Student: The target is the resolvase/invertase-type recombinase catalytic domain-containing protein from Carbonactinospora thermoautotrophica.

Target sequence: MPPLVFGYVRASNVVDAATYVDRLQRAAVCEGMVLVDVFVERDSSHTAFFAMLDRLCFDEAEGVLVLAEQHWDDEFRMLAAQFIDDSGAWLYVVREVEHSS

Starting minibinder: NSGETERERRKRQLRVSIRFGHQIMDVHSEMIDLEEAGELTKEIAEELLEQLEQIEKDLKEELEKEGLEFEDFDFIFKTIESVRERLLAVIN

A model of the two together, with the target as the first chain:
């Protein structure tokens, strides 16, 4: 059974957000996961992140995908990992690494 | 509730963590935004600290009400401490 996952993206504009979502979708396919929803944060707030946690509390996904190149506040990044873990989910960091050609 | 399962207790804990974690990080976000704009004055930092202290008080009351252990929320309390220290650095 493929794992159901959420994506979490911090992006300052709609074009970047769409790009990041596409990368998460491709990564999910590559890893054999089903990306069921993506939560997008557009400013310094945390509303989308905590909305995602609420849905994790209802077991709607087992994991969360994020992009490595997102610039997170260090305190939030550490807390996000802890909140996701406490919700019973795992965090997977998608890295933009050169693949073998 | 003596009939509560471990899964049900975990969900009560998570709901409390989400509610108060969100409130704390809203204070943190406002602090950071004002600091980056050069607008985080001593007076504003004191107002944010008052909000943070109220959040902490409300959290402790909620944990007692729900019969939840403070040690299971250590990361939340550590986050409060971190934000408090940054605000106090502005005030003092």
């Amino acid at each position: 059974m493929p794992p159901l996952v959420f994506g979490y993206v911090r992006a300052s504009n709609v074009v970047d957000a769409a790009t990041y979502v596409d990368r998460l979708q491709r990564a999910a396919v590559c890893e054999g996961m089903v990306l069921v929803d993506v939560f997008v944060e557009r400013d310094s707030s945390h509303t989308a992140f905590f909305a995602m946690l609420d849905r994790l509390c209802f077991d709607e996904a087992e994991g969360v995908l994020v992009l490595a190149e997102q610039h997170w506040d260090d305190e939030f990044r550490m807390l996000a990992a802890q909140f996701i873990d406490d919700s019973g989910a795992w965090l997977y960091v998608v890295r933009e690494v050169e693949h073998s050609s | 509730n003596s009939g509560e399962t471990e899964r049900e207790r975990r969900k009560r804990q998570l709901r409390v963590s989400i509610r108060f974690g969100h409130q704390i990080m809203d204070v943190h976000s406002e602090m950071i935004d004002l600091e980056e704009a050069g607008e985080l004055t001593k007076e504003i930092a004191e107002e944010l600290l008052e909000q943070l202290e109220q959040i902490e008080k409300d959290l402790k009351e909620e944990l007692e009400k729900e019969g939840l252990e403070f040690e299971d929320f250590d990361f939340i309390f550590k986050t409060i401490e971190s934000v408090r220290e940054r605000l106090l650095a502005v005030i003092n």

Every structure and every effect on binding here comes from computation, not from experiment.

How does the binder mutant G21F+H22W+F75T fare?

Tutor: It is predicted to bind far worse. In the starting binder, G21 and H22 on helix 1 lie by the target's F50, and F75 on helix 3 rests against the target's L79, Q82 and F83. The mutant has no reliable placement on the target. Adding bulk while removing a ring could spoil this largely hydrophobic fit, but no single mutation can be blamed.

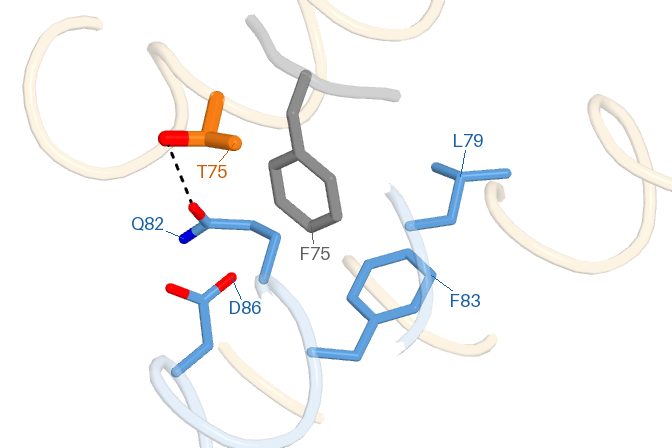
F75T beside target L79, Q82, F83 and D86, with the old side chain gray, the new one orange and target residues blue. Dashes in these pictures mark polar contacts in a single prediction; the text follows the consensus of the predictions, so the two can differ.

Student: What about M25D, in helix 1?

Tutor: Predicted binding is essentially unchanged. The methionine lies against target H46, F50, F76 and L79. Aspartate gives up F76 and L79 but hydrogen-bonds to the side chain and backbone of H46, while binder S29 loses its hydrogen bonds to target S44 and H46. Gains and losses may cancel. The starting design remains the running best.

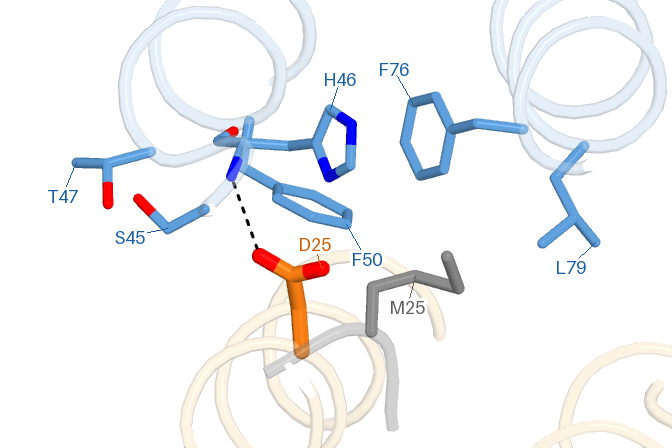
M25D among target H46, F50, F76 and L79.

Student: And G21A alone?

Tutor: The calculation shows no real preference. Glycine only grazes target F50 and F83, whereas alanine's methyl group settles against both. Elsewhere, binder R7 loses its salt bridge to target D59. There seems to be room for a methyl, but the mutation is not kept.

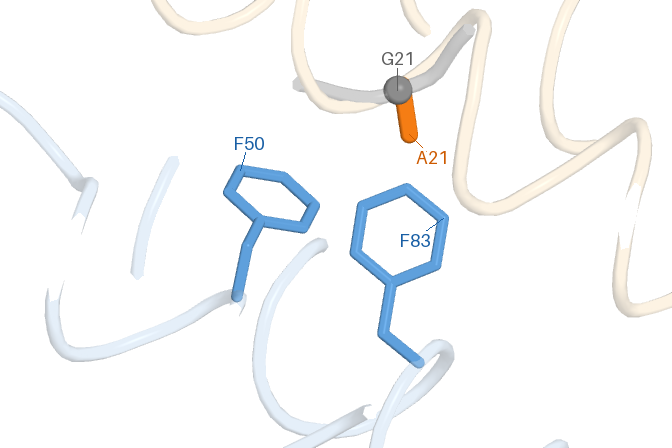
G21A next to target F50 and F83.

Student: What happens with H22Y+F75Y?

Tutor: Predicted binding stays about level, so neither is adopted. Binder Y22 leans on target F50 as the histidine does. Binder Y75 keeps the phenylalanine's contacts and adds a hydrogen bond to target D86. Retaining the rings appears to preserve the fit, and the extra bond brings no net gain.

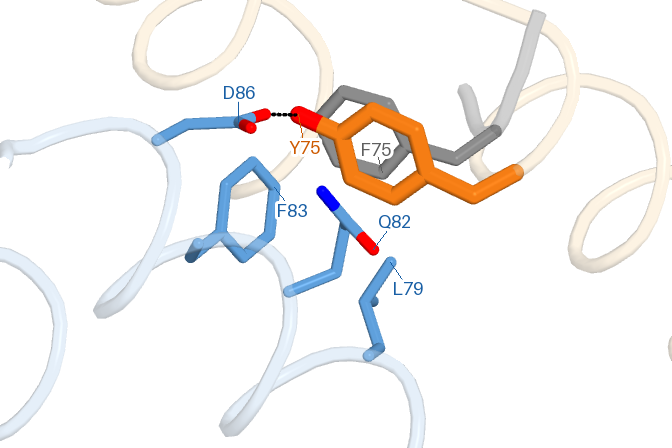
F75Y with target L79, Q82, F83 and D86.

Student: How does S17I+M25F do?

Tutor: Predicted binding is reduced, and the complex is too uncertain for new contacts to be read. Binder S17 starts out just brushing target F83, while M25 fits among target H46, F50, F76 and L79. A rigid ring may fit less easily than flexible methionine, or the branched isoleucine may crowd F83.

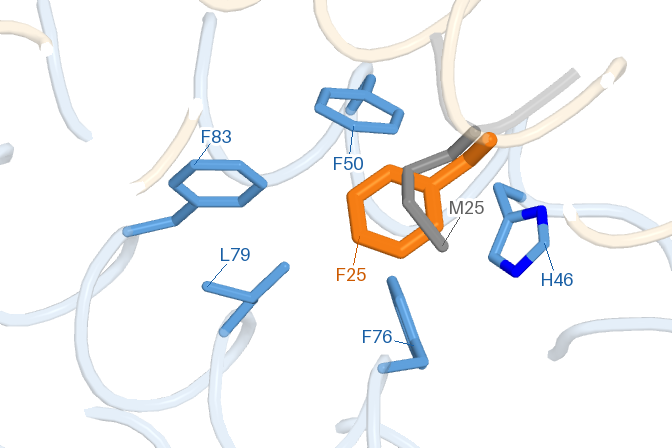
M25F amid target H46, F50, F76 and L79.

Student: Next is L14M+T79G.

Tutor: That pair is disfavored by the calculation. In the running best, binder L14 contacts target C57, D86 and S87, and binder T79 touches target L79. The mutant has no dependable pose. Glycine removes a side chain and tends to destabilize helices, which could matter, though the methionine may contribute too.

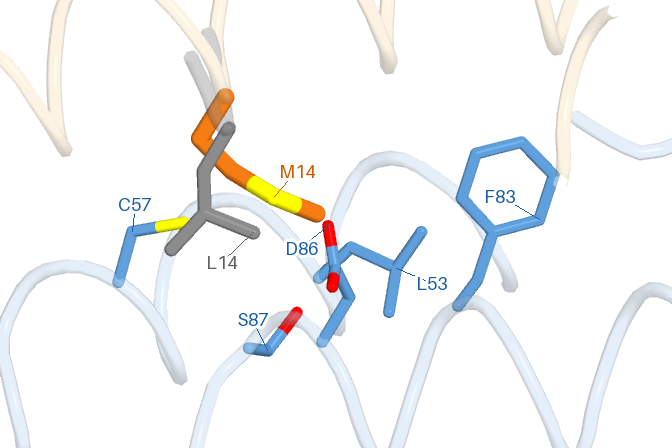
L14M near target C57, D86 and S87.

Student: And R10S+K11P+H28F, all in helix 1?

Tutor: This mutant is predicted to bind worse, with no trustworthy binding geometry. Beforehand, binder R10 has no lasting contact, K11 skims target C57 and D59, and H28 hydrogen-bonds to target E75. Phenylalanine cannot make that bond, and proline disrupts a helix backbone, so either is a plausible cause.

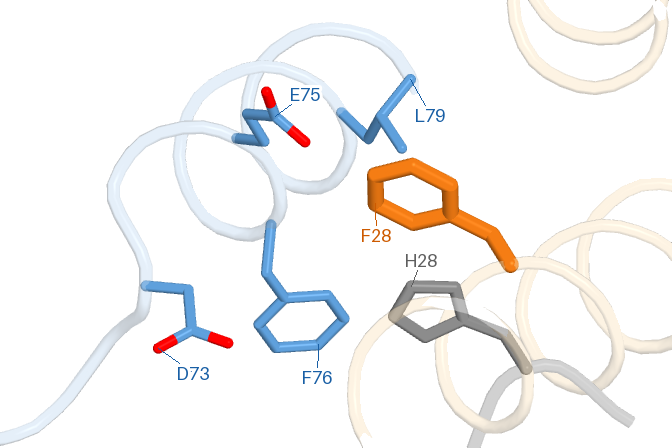
H28F by target D73, E75, F76 and L79.

Student: What does T79V do, in helix 3?

Tutor: Predicted binding is improved, and this becomes the running best. Valine has threonine's shape with a methyl in place of the hydroxyl. Threonine touches only target L79, while valine also reaches M78 and E75, so a nonpolar group seems to suit this spot. Binder H28 gains a hydrogen bond to target D73 and binder I18 reaches target F83, although binder F75 slips off target L79.

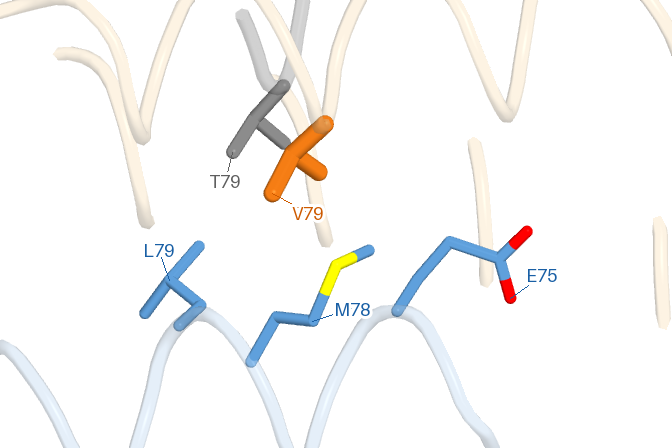
T79V against target E75, M78 and L79.

Student: With V79 in place, what about K11E+I18M?

Tutor: The calculation strongly favors it, and both mutations are carried forward. Binder position 11 has no stable contact before or after. At binder position 18, isoleucine meets target F50, L53 and F83, while methionine keeps L53 and F83 and trades F50 for D54. Its longer, flexible chain may follow the surface better, but these contacts hardly explain so large a gain, and the two mutations are not separated.

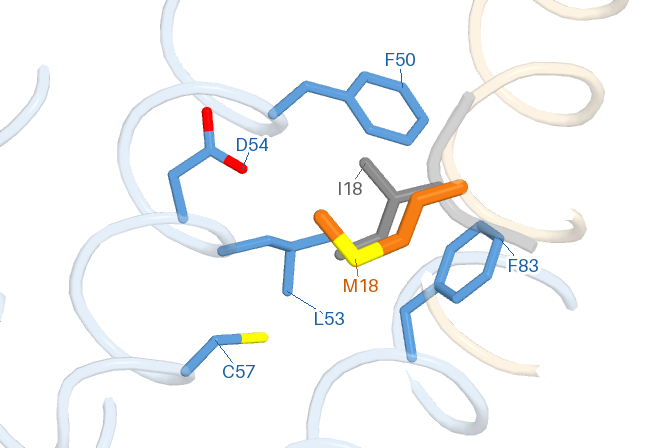
I18M with target F50, L53, D54 and F83.

Student: How about G21W+F75S?

Tutor: Predicted binding falls sharply, and no convincing complex emerges. Binder G21 sits close to target F50, L79 and F83, where tryptophan probably has too little room. Serine also removes the binder ring that covers target Q82 and F83. Either change might be enough.

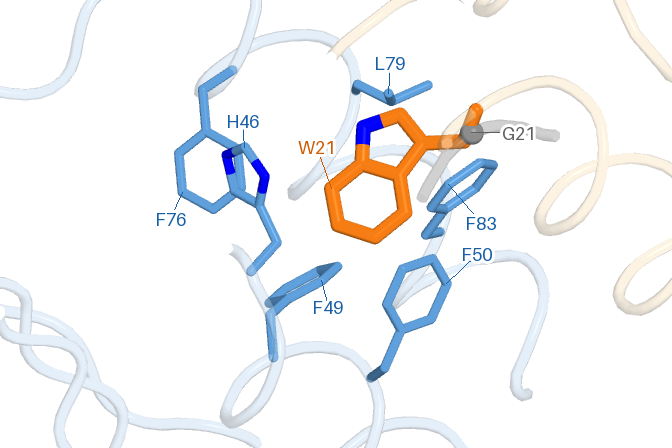
G21W among target F50, L79, F83 and their neighbors.

Student: And S29H+D33H?

Tutor: It is strongly disfavored by the calculation. These helix 1 residues face a target loop, where binder S29 hydrogen-bonds to the S44 backbone and to H46, and binder D33 to S44. Histidine at 29 keeps the backbone bond and touches target S45 but loses the H46 bond. Histidine at 33 makes no lasting contact. The smaller polar side chains appear to match this loop better.

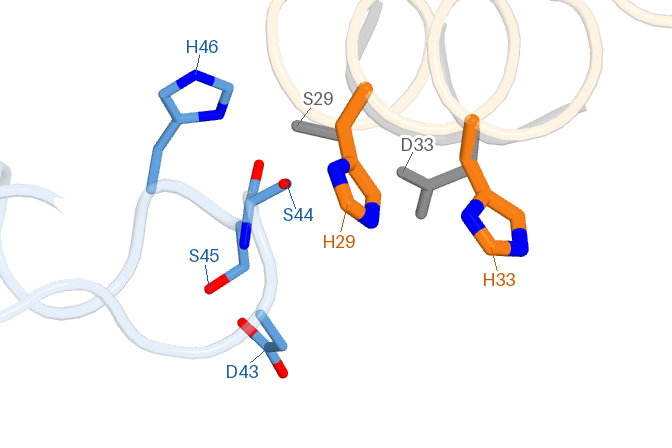
S29H and D33H at the target loop from D43 to H46.

Student: What comes of H28L+S29D+V79K?

Tutor: The mutant is predicted to bind much worse, and its placement is unresolved. Leucine cannot replace binder H28's hydrogen bonds to target D73 and E75. Aspartate alters binder S29's link to the target loop, and lysine puts a charge where binder V79 meets target M78 and L79. Each is a possible culprit.

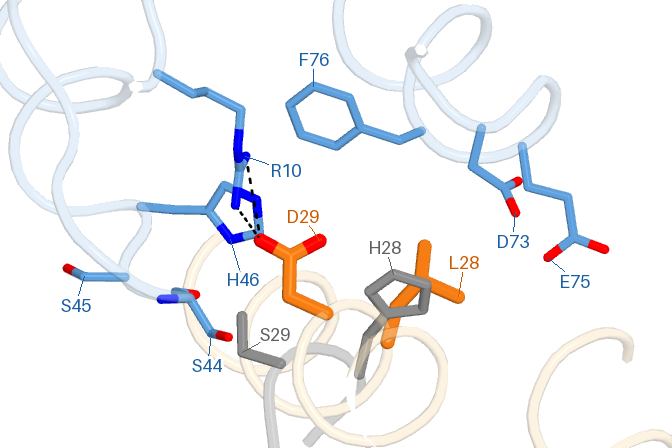
S29D and H28L near target S44, H46, D73 and E75.

Student: What about M25G+S29K+V79A?

Tutor: Predicted binding is greatly reduced, again without a reliable pose. Glycine strips away binder M25's contact with target H46, F76 and L79, alanine shortens binder V79, and a long lysine replaces serine at the target loop. Lost packing is a reasonable guess, but the effects cannot be untangled.

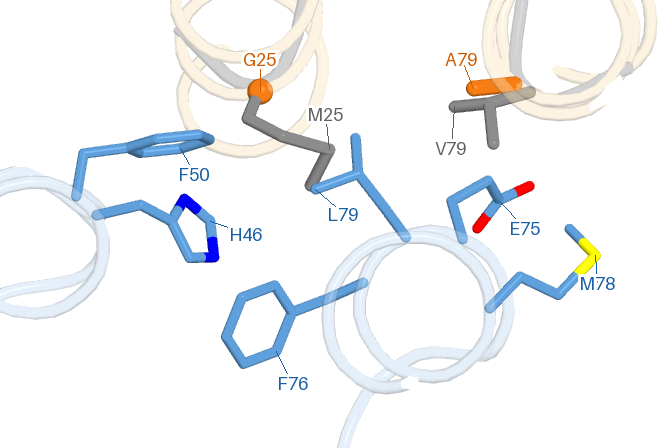
V79A and M25G, overlaid on the earlier design's pose, with target H46, F50, E75, F76, M78 and L79.

Student: And G21Y by itself?

Tutor: That is predicted to bind far worse, with no credible docking arrangement. Here a single mutation is responsible. Binder G21 lies just off target F50, L79 and F83, and I infer that the gap is too shallow for a ring. This agrees with the mutants carrying phenylalanine or tryptophan here, and with alanine being tolerated.

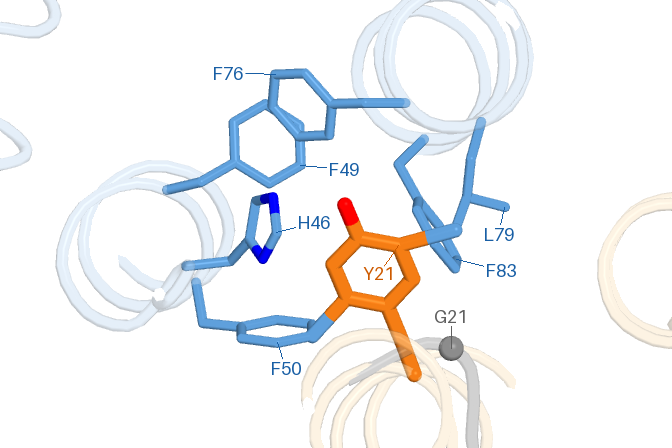
G21Y facing target F50, L79 and F83.

Student: How does H22R+S29K compare with the running best?

Tutor: It is predicted to bind worse. Binder R22 still rests on target F50, as histidine does. Binder K29 lies along target S44 and S45 but loses the serine's hydrogen bonds to S44 and H46. That loss is the likeliest explanation, although the arginine is not cleared.

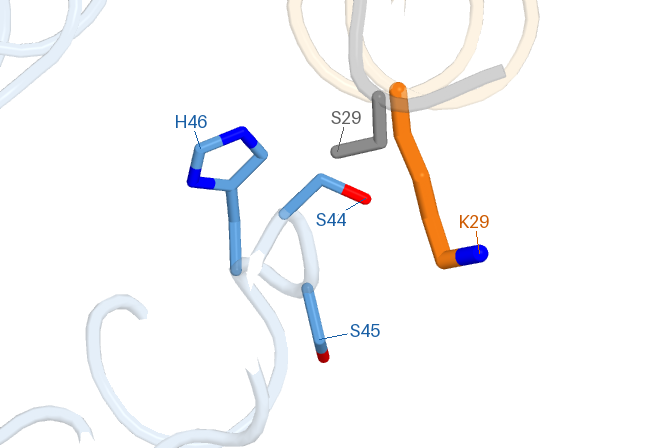
S29K beside target S44, S45 and H46.

Student: And S17F+H22I+S29Q?

Tutor: The calculation heavily disfavors it and finds no firm pose. In the running best, binder S17 touches target F83, H22 touches target F50, and S29 bonds to the target loop. Larger residues at 17 and 29 might crowd those sites, and isoleucine removes the ring at 22. Their separate effects are unknown.

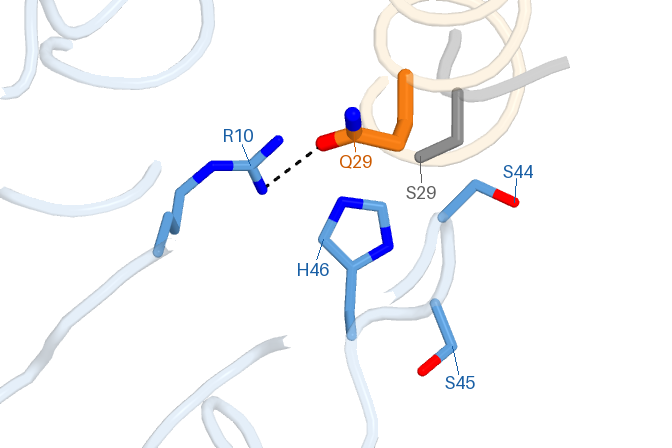
S29Q near target S44, S45 and H46.

Student: What does F75N do alone?

Tutor: It greatly reduces predicted binding. Phenylalanine covers target Q82 and F83, while asparagine keeps only Q82. Binder M18 also leaves target F83, and binder S29 loses its bond to target H46. New hydrogen bonds from binder Q13 and S17 to target D86 do not compensate. A ring at binder position 75 seems to help seat the interface, consistent with the tyrosine, threonine and serine mutants.

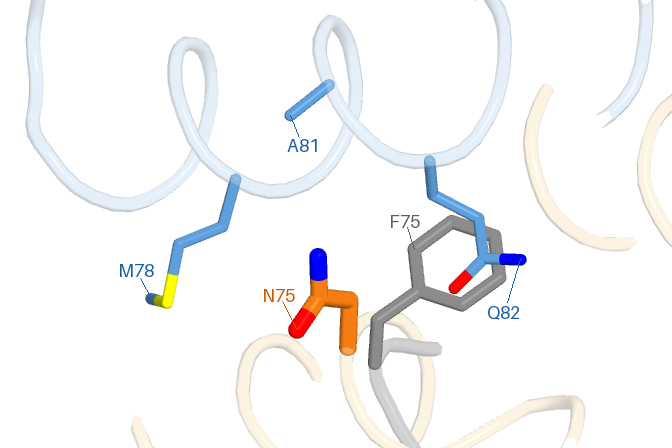
F75N with target M78, A81 and Q82, the old binder overlaid on the new pose.

Student: What about R15M+S17G+G21A?

Tutor: This mutant is predicted to bind better and becomes the running best. Binder position 15 has no steady contact either way, and glycine at 17 eases away from target F83. Binder A21 now nestles against target F50, L79 and F83, which glycine only skims. Binder M18 gains target C57, and binder F75 regains target L79. The helices may be sitting more snugly, but G21A alone is neutral in the starting design, so it cannot simply take the credit.

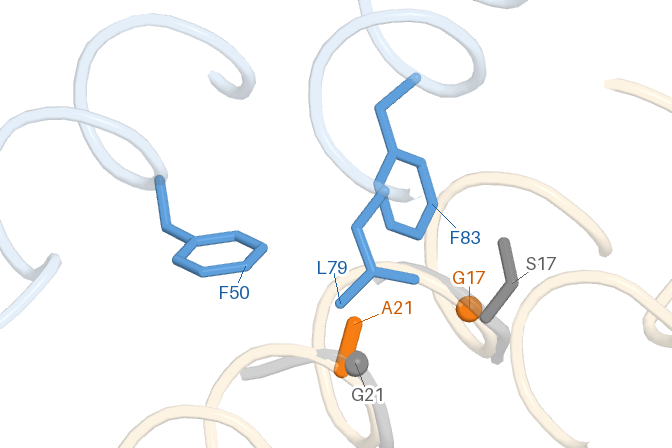
G21A and S17G with target F50, L79 and F83.

Student: And E11K+V83I?

Tutor: Predicted binding barely moves, so neither is kept. Binder K11 only brushes target F58, where glutamate has no stable contact. Binder I83 presses on target E75, which valine just grazes. Restoring lysine at no evident cost hints that I18M drives the gain of K11E+I18M, though V83I could be masking a loss.

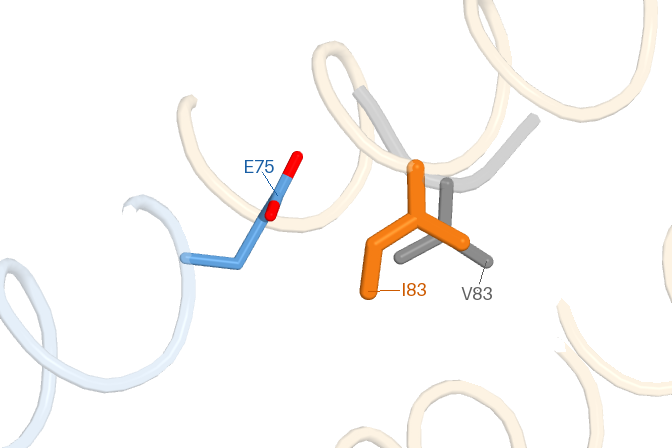
V83I next to target E75.

Student: Which design comes out best overall?

Tutor: The one carrying K11E+R15M+S17G+I18M+G21A+T79V. It is predicted to bind far better than the start, and its modelled interface is confident.

Final sequence: NSGETERERRERQLMVGMRFAHQIMDVHSEMIDLEEAGELTKEIAEELLEQLEQIEKDLKEELEKEGLEFEDFDFIFKVIESVRERLLAVIN

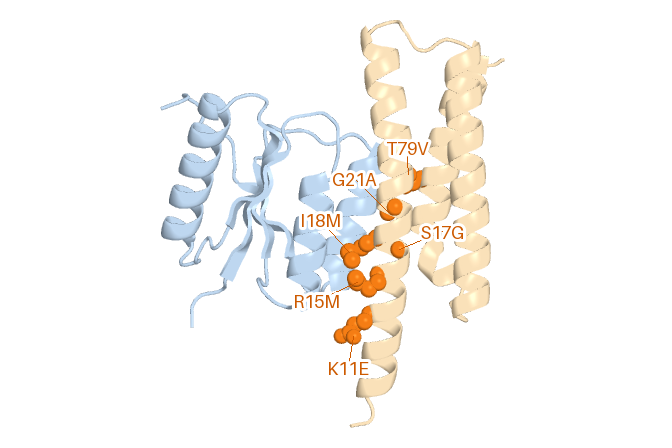
The whole final complex, with the target pale blue, the binder pale orange and side chains that differ from the start as orange spheres.

Student: So what does this target want from a binder?

Tutor: The predictions favor close nonpolar packing over the target's F50, L53, C57, M78, L79 and F83. Binder helix 1 supplies L14, M18, A21, H22 and M25, and helix 3 supplies F75 and V79. The clearest preferences are a small residue at binder position 21, an aromatic ring at 75, and valine over threonine at 79. Methionine at 18 is supported less directly, and position 25 also tolerates aspartate, which bonds to target H46.

Around that core, the favored design has polar partners. Binder S29 and D33 hydrogen-bond to the target's S44 to H46 loop, and binder H28 to target D73 and E75. Binder S82 and R86 also engage target E75, while binder R7 and R10 form salt bridges with target D59 and D86, though these pairings are not tested in isolation.

The predictions argue most directly against a ring at binder position 21 or a small polar residue at 75. Replacing binder S29 or H28, or enlarging position 17, also accompanies worse predicted binding, but always alongside other mutations. An added hydrogen bond or contact does not by itself ensure a predicted gain.